A protein surface that mixes helix, strand and loop poses a mixed chemical problem: a binder has to cover greasy side chains while finding partners for any charges and backbone groups it takes out of water. Here the surface belongs to a two-component response regulator from Clostridioides difficile, and the binder is a nanobody. All structures and outcomes below are computed, not measured.

Target sequence: MAFRVKAHLRRLSYFSDAQNESKNLNNNEEKIISFGPYILNESRAELIKDGKSIGLSAKELKILSLFAHNQNQIISKEKLWDKVWGEDYVGFDNTIMVHIRKIREKLEDNPSKPEYILTIKGLGYKLAVKED

Starting nanobody: QVQLVESGGGLVQPGGSLRLSCAASGFGSNVLEESWVRQAPGEGFEWVSSILSGGTIYDGDSAKGRFTTSRDDAKNTLYLQMSNLQPEDTGVYYCATLRLIGKNYLRLSWGQGTQVTVSS

Structure prediction before any mutation:
């Protein structure tokens, strides 16, 4: 089982936080995607790193979700902009770079030398994970 | 589409036994892990035990020596046999499943819970 996150169900903060924060606990279900040693809880906009929950902004969630659903694929700046922002009036290069930095600060052990969210010069960005 | 229904809770005296059941429907062989978790009044959730898709069982500290987790694959039902219950075991018991929906995409689901109360 290549992605078996050891003990992620054993760290059941997902249940408690989701039910406590949602006054309408009506579907008892959460959308989760794993990449490497990390878990993205899309329902709660949280990154689970080393057993700890780290909150994500709406844009950070959209970006990280896009990468997590397209692991090991290069996502161009144009595609990233289109999927996350989709608007005509926002300068996109600087905005993309700022959000990538914010995600790296939350995800990477060393944001200056990222291991997961990589810049692919001339092409875009990639969430790189080992394929076991 | 996935439905989990816990049952078998009740009031017992210290030292007593209960068998909890979790009837599951709406999914097939894509279940990676099934778990029992509990929540005592005014407290956070505590993991009790898990059974993996391959049959391996992991017990939390509260379950070792007292609780036995098992599964009837034909009925798609998870069981928790609890013995030597103590007041500290009081709480709502939930079953939860982790399913693989696509490559790396997971779905965590849980039921409404069943109340276990241990008091004299």

Numbering runs sequentially along each chain, not by an antibody scheme. Replacements are always in the binder, and each variant is built on and compared with the best design so far, called the template. The starting template has no reliably modelled position on the target.

With Leu98Tyr+Leu106Ile+Leu108Tyr in place, the target is predicted to be engaged worse than by the template. These replacements put aromatic bulk and a beta-branched side chain into CDR3. Neither design docks convincingly, so contacts cannot explain the drop.

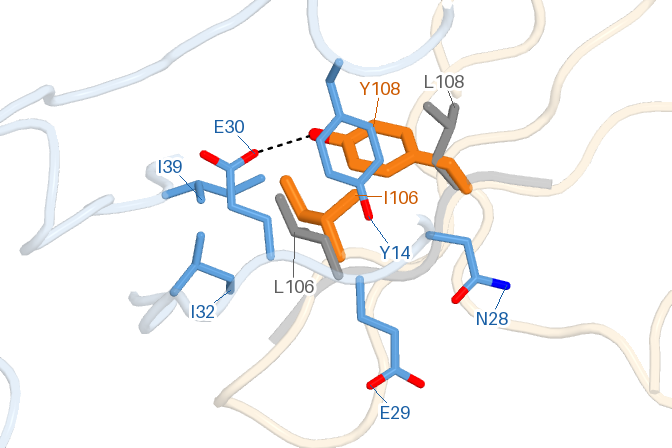
Leu108Tyr and Leu106Ile near target Tyr14, Glu30 and Ile32, with the old binder laid onto the new pose; old side chains are gray, new ones orange and target residues blue. Dashes in these pictures mark polar contacts in a single prediction; the description keeps to bonds found in a majority of the models.

Against the target, the Glu33Asp+Asn104Gln form is expected to perform worse than the template. It shortens a CDR1 acid and lengthens a CDR3 amide, and the binding geometry stays uncertain.

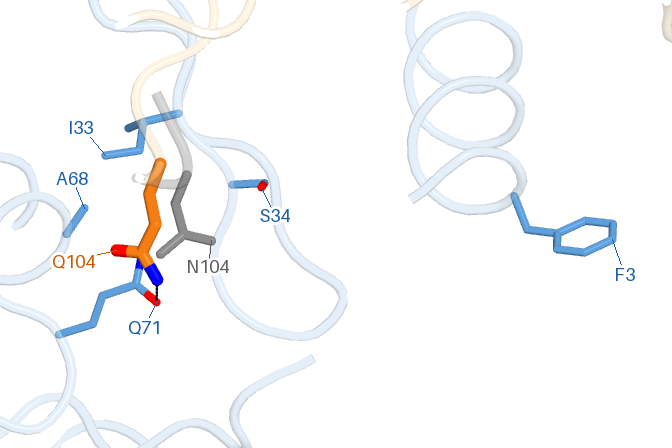
Asn104Gln with target Ile33, Ser34 and Gln71.

The Leu106Val variant's modelled engagement with the target likely fades. Valine offers less hydrophobic reach from CDR3, but without a trustworthy complex no particular contact can be blamed.

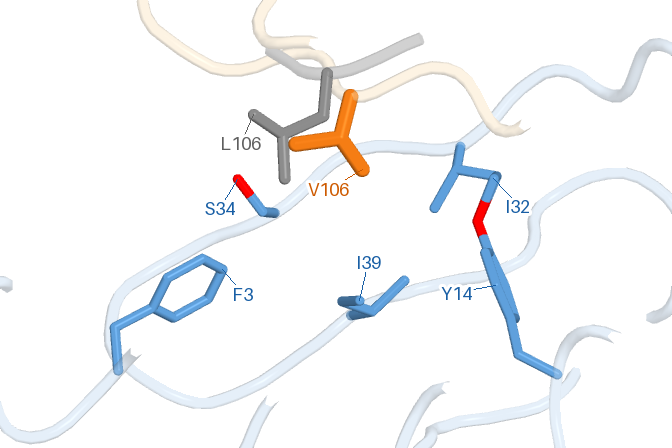
Leu106Val with target Phe3, Ile32 and Ser34.

According to the prediction, Glu33Asp+Leu98Pro+Ser109Ala binds worse than the template. Alongside the shorter CDR1 acid, proline constrains the CDR3 backbone and alanine removes a hydroxyl. Placement remains unresolved, as does the cause.

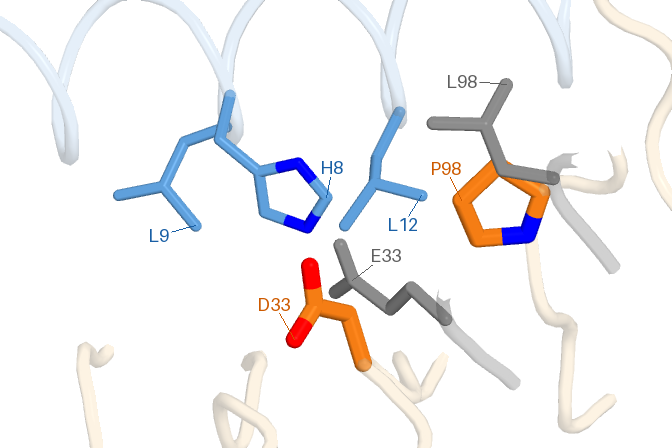
Glu33Asp and Leu98Pro with target His8, Leu9 and Leu12.

The Tyr105Glu replacement greatly enhances predicted affinity. The binder now takes up a defined position, with Glu105 in CDR3 lying against target Ile33 and hydrogen bonding to target His69. Glutamate plausibly suits this spot because its methylenes can cover the isoleucine while its carboxylate reaches the histidine. Nearby, binder Leu106 and Leu108 form backbone hydrogen bonds with target Ile32 and Glu30, aligning CDR3 along a target strand. This variant becomes the template.

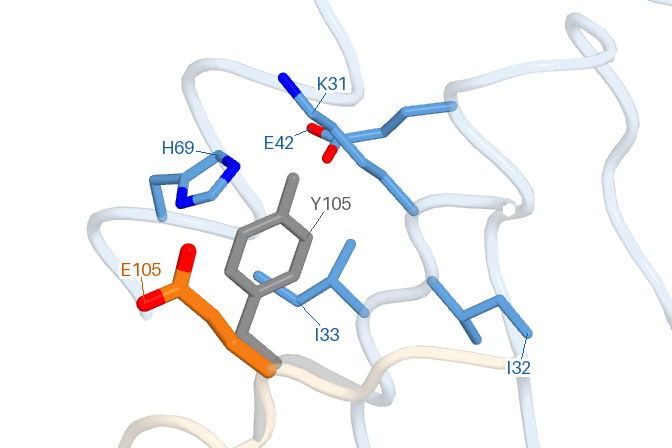
Tyr105Glu with target Lys31, Ile33 and His69.

Adding Gly102Ala should leave predicted binding about the same. Neither residue makes a lasting target contact from this CDR3 position. Elsewhere, binder Lys103 gains a salt bridge to target Glu131 while binder Ser50 leaves target Arg10. The template keeps glycine.

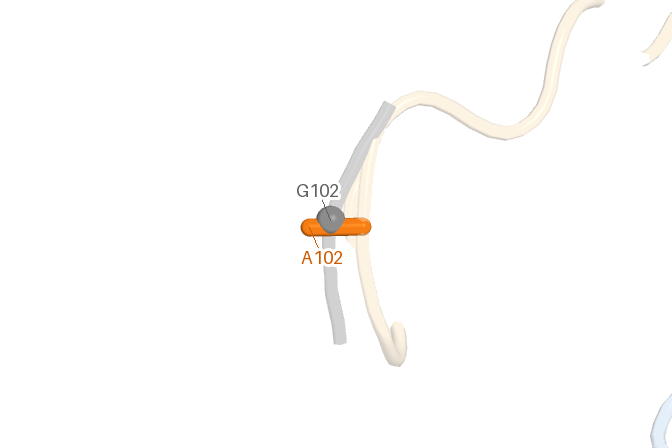
Gly102Ala, with no target residue close enough to draw.

With Leu100Gln+Leu106Ile+Leu108Thr in place, modelled engagement is far worse, and the defined binding mode disappears. In the template, Leu100 has no stable partner, but Leu106 rests on target Ile32 and Leu108 nestles among target Leu9, Tyr14 and Ile32. Small, polar threonine probably fills that hydrophobic patch poorly, although the replacements are not tested separately.

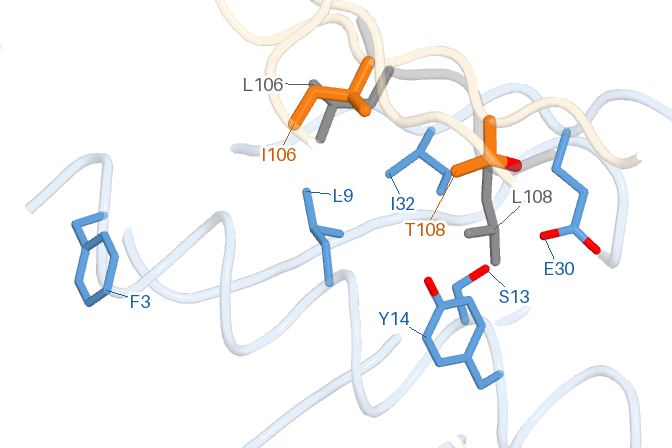
Leu108Thr and Leu106Ile with target Leu9, Tyr14 and Ile32.

The Glu105Asn+Ser109Gln form is predicted to perform worse than the template. Asn105 only grazes target Ile32, Ile33 and His69, losing the hydrogen bond to the histidine, perhaps because it is too short. Gln109 still touches target Glu29 but lacks serine's hydrogen bond, and binder Arg99 loses its salt bridge to the same glutamate. Either replacement could be responsible.

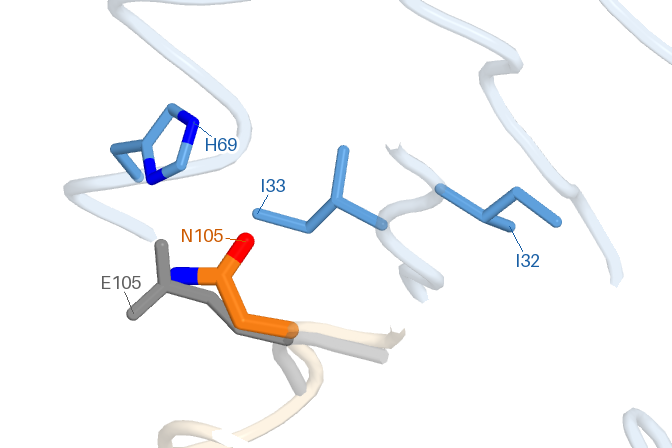
Glu105Asn with target Ile32, Ile33 and His69.

The Glu33Gln+Ala96Tyr variant's computed engagement likely remains steady. In CDR1, Gln33 gives up the salt bridge to target Arg10 but stays against it and hydrogen bonds to the backbone of target Leu9. Tyr96 leans on target Leu12 and Phe15, where alanine merely brushed Leu9 and Phe15. The binder shifts, and gains seem to offset losses. Neither replacement is kept.

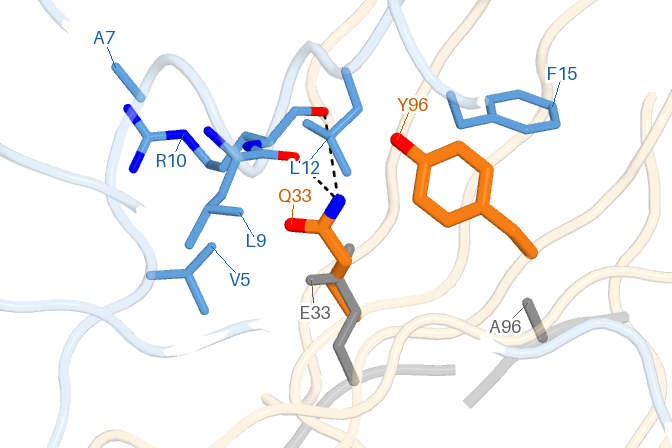
Glu33Gln and Ala96Tyr with target Leu9, Arg10, Leu12 and Phe15.

According to the prediction, Gly28Leu+Leu106Tyr binds better than the template. Tyr106 preserves the backbone hydrogen bond and side-chain contact with target Ile32, and its ring extends to Ala2 and Val5 on the target helix. Spanning strand and helix is the likelier explanation, since CDR1 position 28 has no persistent contact before or after, but the effects are not separated. Both replacements enter the template.

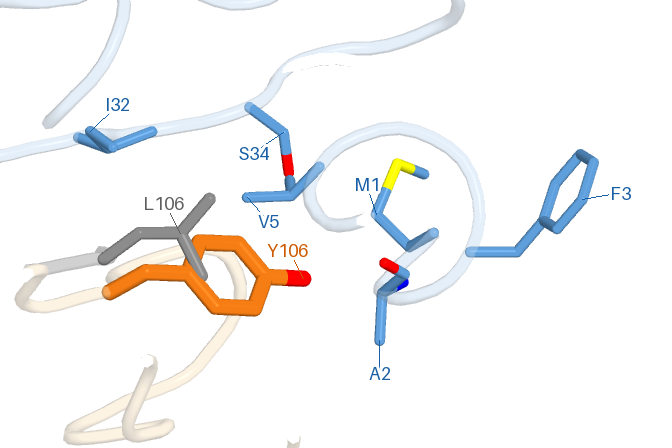
Leu106Tyr with target Ala2, Val5 and Ile32.

The Glu33Ser+Asn104Asp pair is roughly neutral for predicted affinity. As the binder shifts, position 33 trades target Lys6 and the Arg10 salt bridge for a hydrogen bond to target His8. Asp104 retains the backbone pairing with target Ser34 but loses asparagine's other contacts there. Those side-chain interactions appear negotiable, and the template is unchanged.

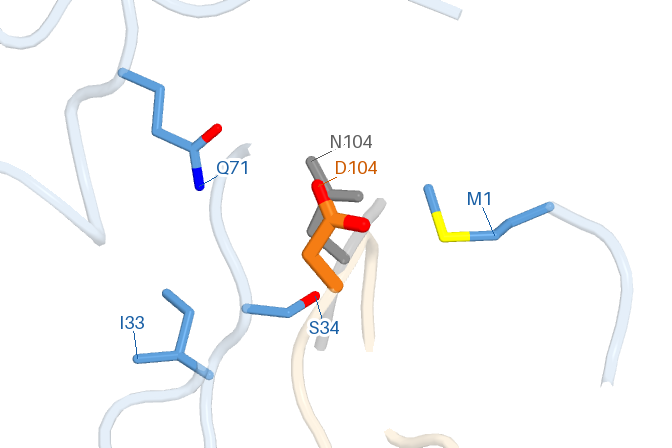
Asn104Asp with target Ile33, Ser34 and Gln71.

Adding Glu34Lys+Glu105Leu+Tyr106Leu is expected to make binding much weaker. Leu105 still covers target Ile33 but cannot hydrogen bond to His69 through its side chain. Leu106 holds target Val5 and Ile32 yet no longer reaches Ala2. These losses offer a reasonable explanation, although the charge reversal at binder position 34, which has no regular target contact, could also matter.

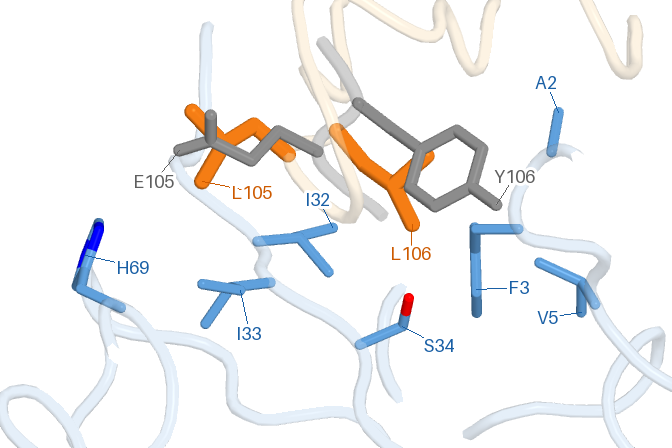
Tyr106Leu and Glu105Leu with target Ala2, Val5, Ile32, Ile33 and His69.

With Glu34Met in place, the target is modelled as engaged about as well as by the template. Neither side chain holds on to the target from this CDR1 position, which fits the indifference. Binder Trp110 loses contact with target Glu29 and Glu30 at no evident cost. Glu34 stays.

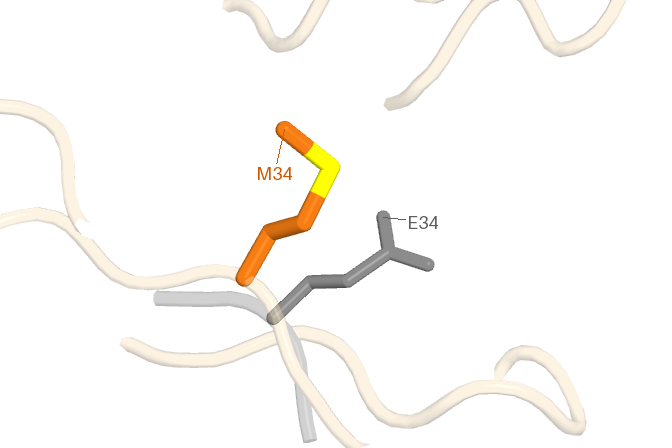
Glu34Met, with no target residue near enough to show.

Against the target, Leu32Thr+Glu33Asn+Arg107Ser is predicted to perform far worse than the template. Both CDR1 positions let go of target Lys6, and Asn33 settles against target Leu9 without the Arg10 salt bridge. In CDR3, Ser107 hydrogen bonds to target Glu29, whereas arginine stretched across Glu29 and Lys31. Removing a positive charge beside that lysine might look helpful, but the binder shifts, and the combined loss of contact probably outweighs any relief.

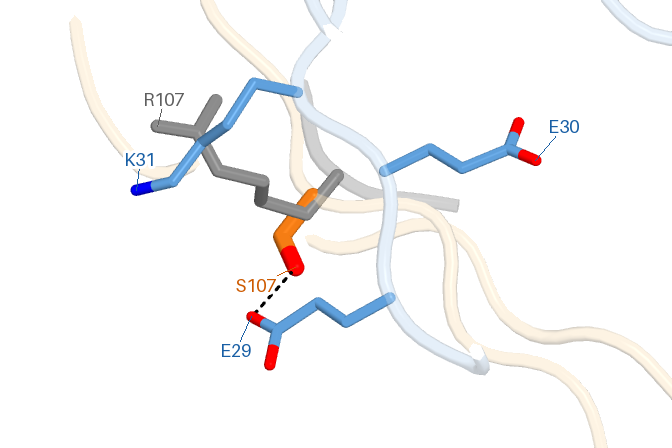
Arg107Ser with target Glu29, Glu30 and Lys31.

The Asn30Gly+Leu52Asn+Ile101Val variant's predicted engagement likely intensifies. Direct contacts explain little: positions 30 and 101 have no consistent partner, and in CDR2 Asn52 skims target Lys6 where leucine skimmed Lys6 and Arg10. The benefit may be indirect, since binder Tyr58 now meets target Arg10 and the charge of binder Arg107 no longer crowds target Lys31. All three replacements are carried forward.

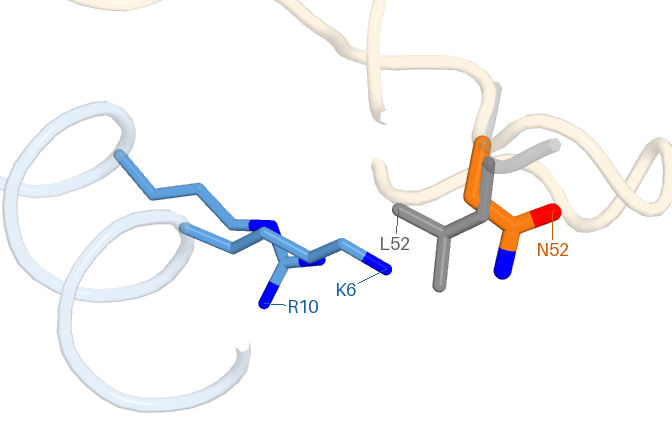
Leu52Asn with target Lys6 and Arg10.

According to the prediction, Ser35Leu+Leu98Tyr+Tyr106Ile binds far worse than the template. Ile106 keeps its hold on target Ile32 but loses Ala2 and Val5, again suggesting that the ring's reach matters. Tyr98 stays on target Val5 while exchanging Lys6 for Leu9, and Leu35 loses serine's faint contact with Leu9. Binder Leu108 also leaves Leu9, though that happens in neutral variants too. No single replacement can be assigned the loss.

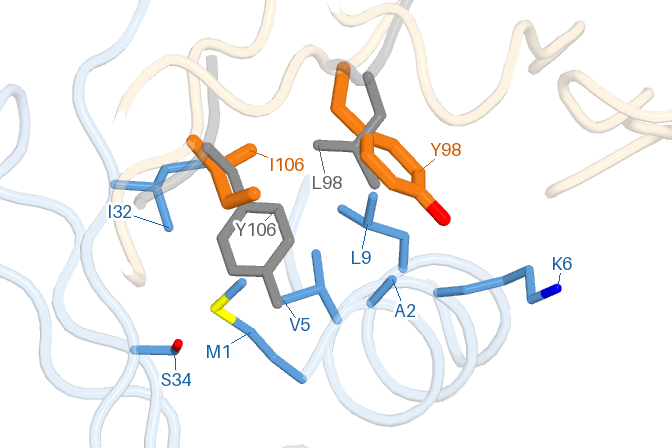
Tyr106Ile and Leu98Tyr with target Ala2, Val5, Lys6, Leu9 and Ile32.

The best design overall is the starting nanobody with Gly28Leu+Asn30Gly+Leu52Asn+Ile101Val+Tyr105Glu+Leu106Tyr. It is predicted to bind far better than the start, with a confidently modelled interface.

Final sequence: QVQLVESGGGLVQPGGSLRLSCAASGFLSGVLEESWVRQAPGEGFEWVSSINSGGTIYDGDSAKGRFTTSRDDAKNTLYLQMSNLQPEDTGVYYCATLRLVGKNEYRLSWGQGTQVTVSS

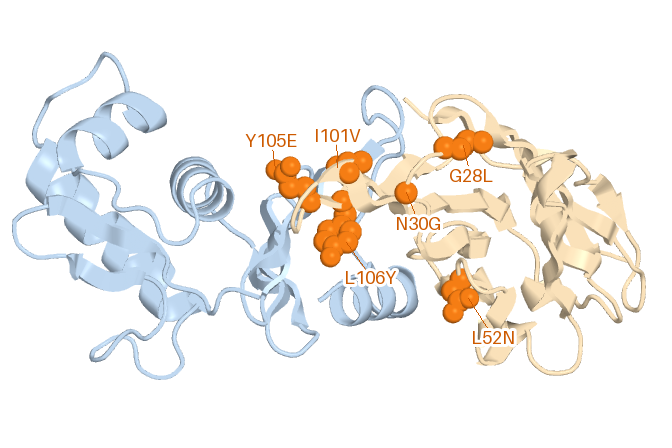
The whole final complex, with the target pale blue, the binder pale orange and side chains that differ from the start as orange spheres.

The predictions favor a binder whose CDR3 runs along the target strand, with the backbones of Asn104, Tyr106, Leu108 and framework Trp110 paired to target Ser34, Ile32, Glu30 and Asn28, respectively. The clearest side-chain preference is glutamate at 105, long enough to cover target Ile33 and able to hydrogen bond to His69. Variants with several replacements also point to an aromatic ring at 106, reaching target Ala2 and Val5, and leucine at 108, against target Leu9 and Ile32.

Around that core, binder Arg99 and Ser109 give target Glu29 polar partners, and the long Arg107 lies across Glu29 and Lys31. On the target helix, Val5 and Lys6 meet binder Leu98, while Arg10 meets binder Glu33, Trp47 and Tyr58, although the Glu33 salt bridge appears exchangeable for other contacts. The predictions argue against tyrosine at 105 and, less directly, against shortening that residue or making it purely hydrophobic, shrinking the ring at 106, or combining small polar residues at 107 or 108 with other changes at the interface.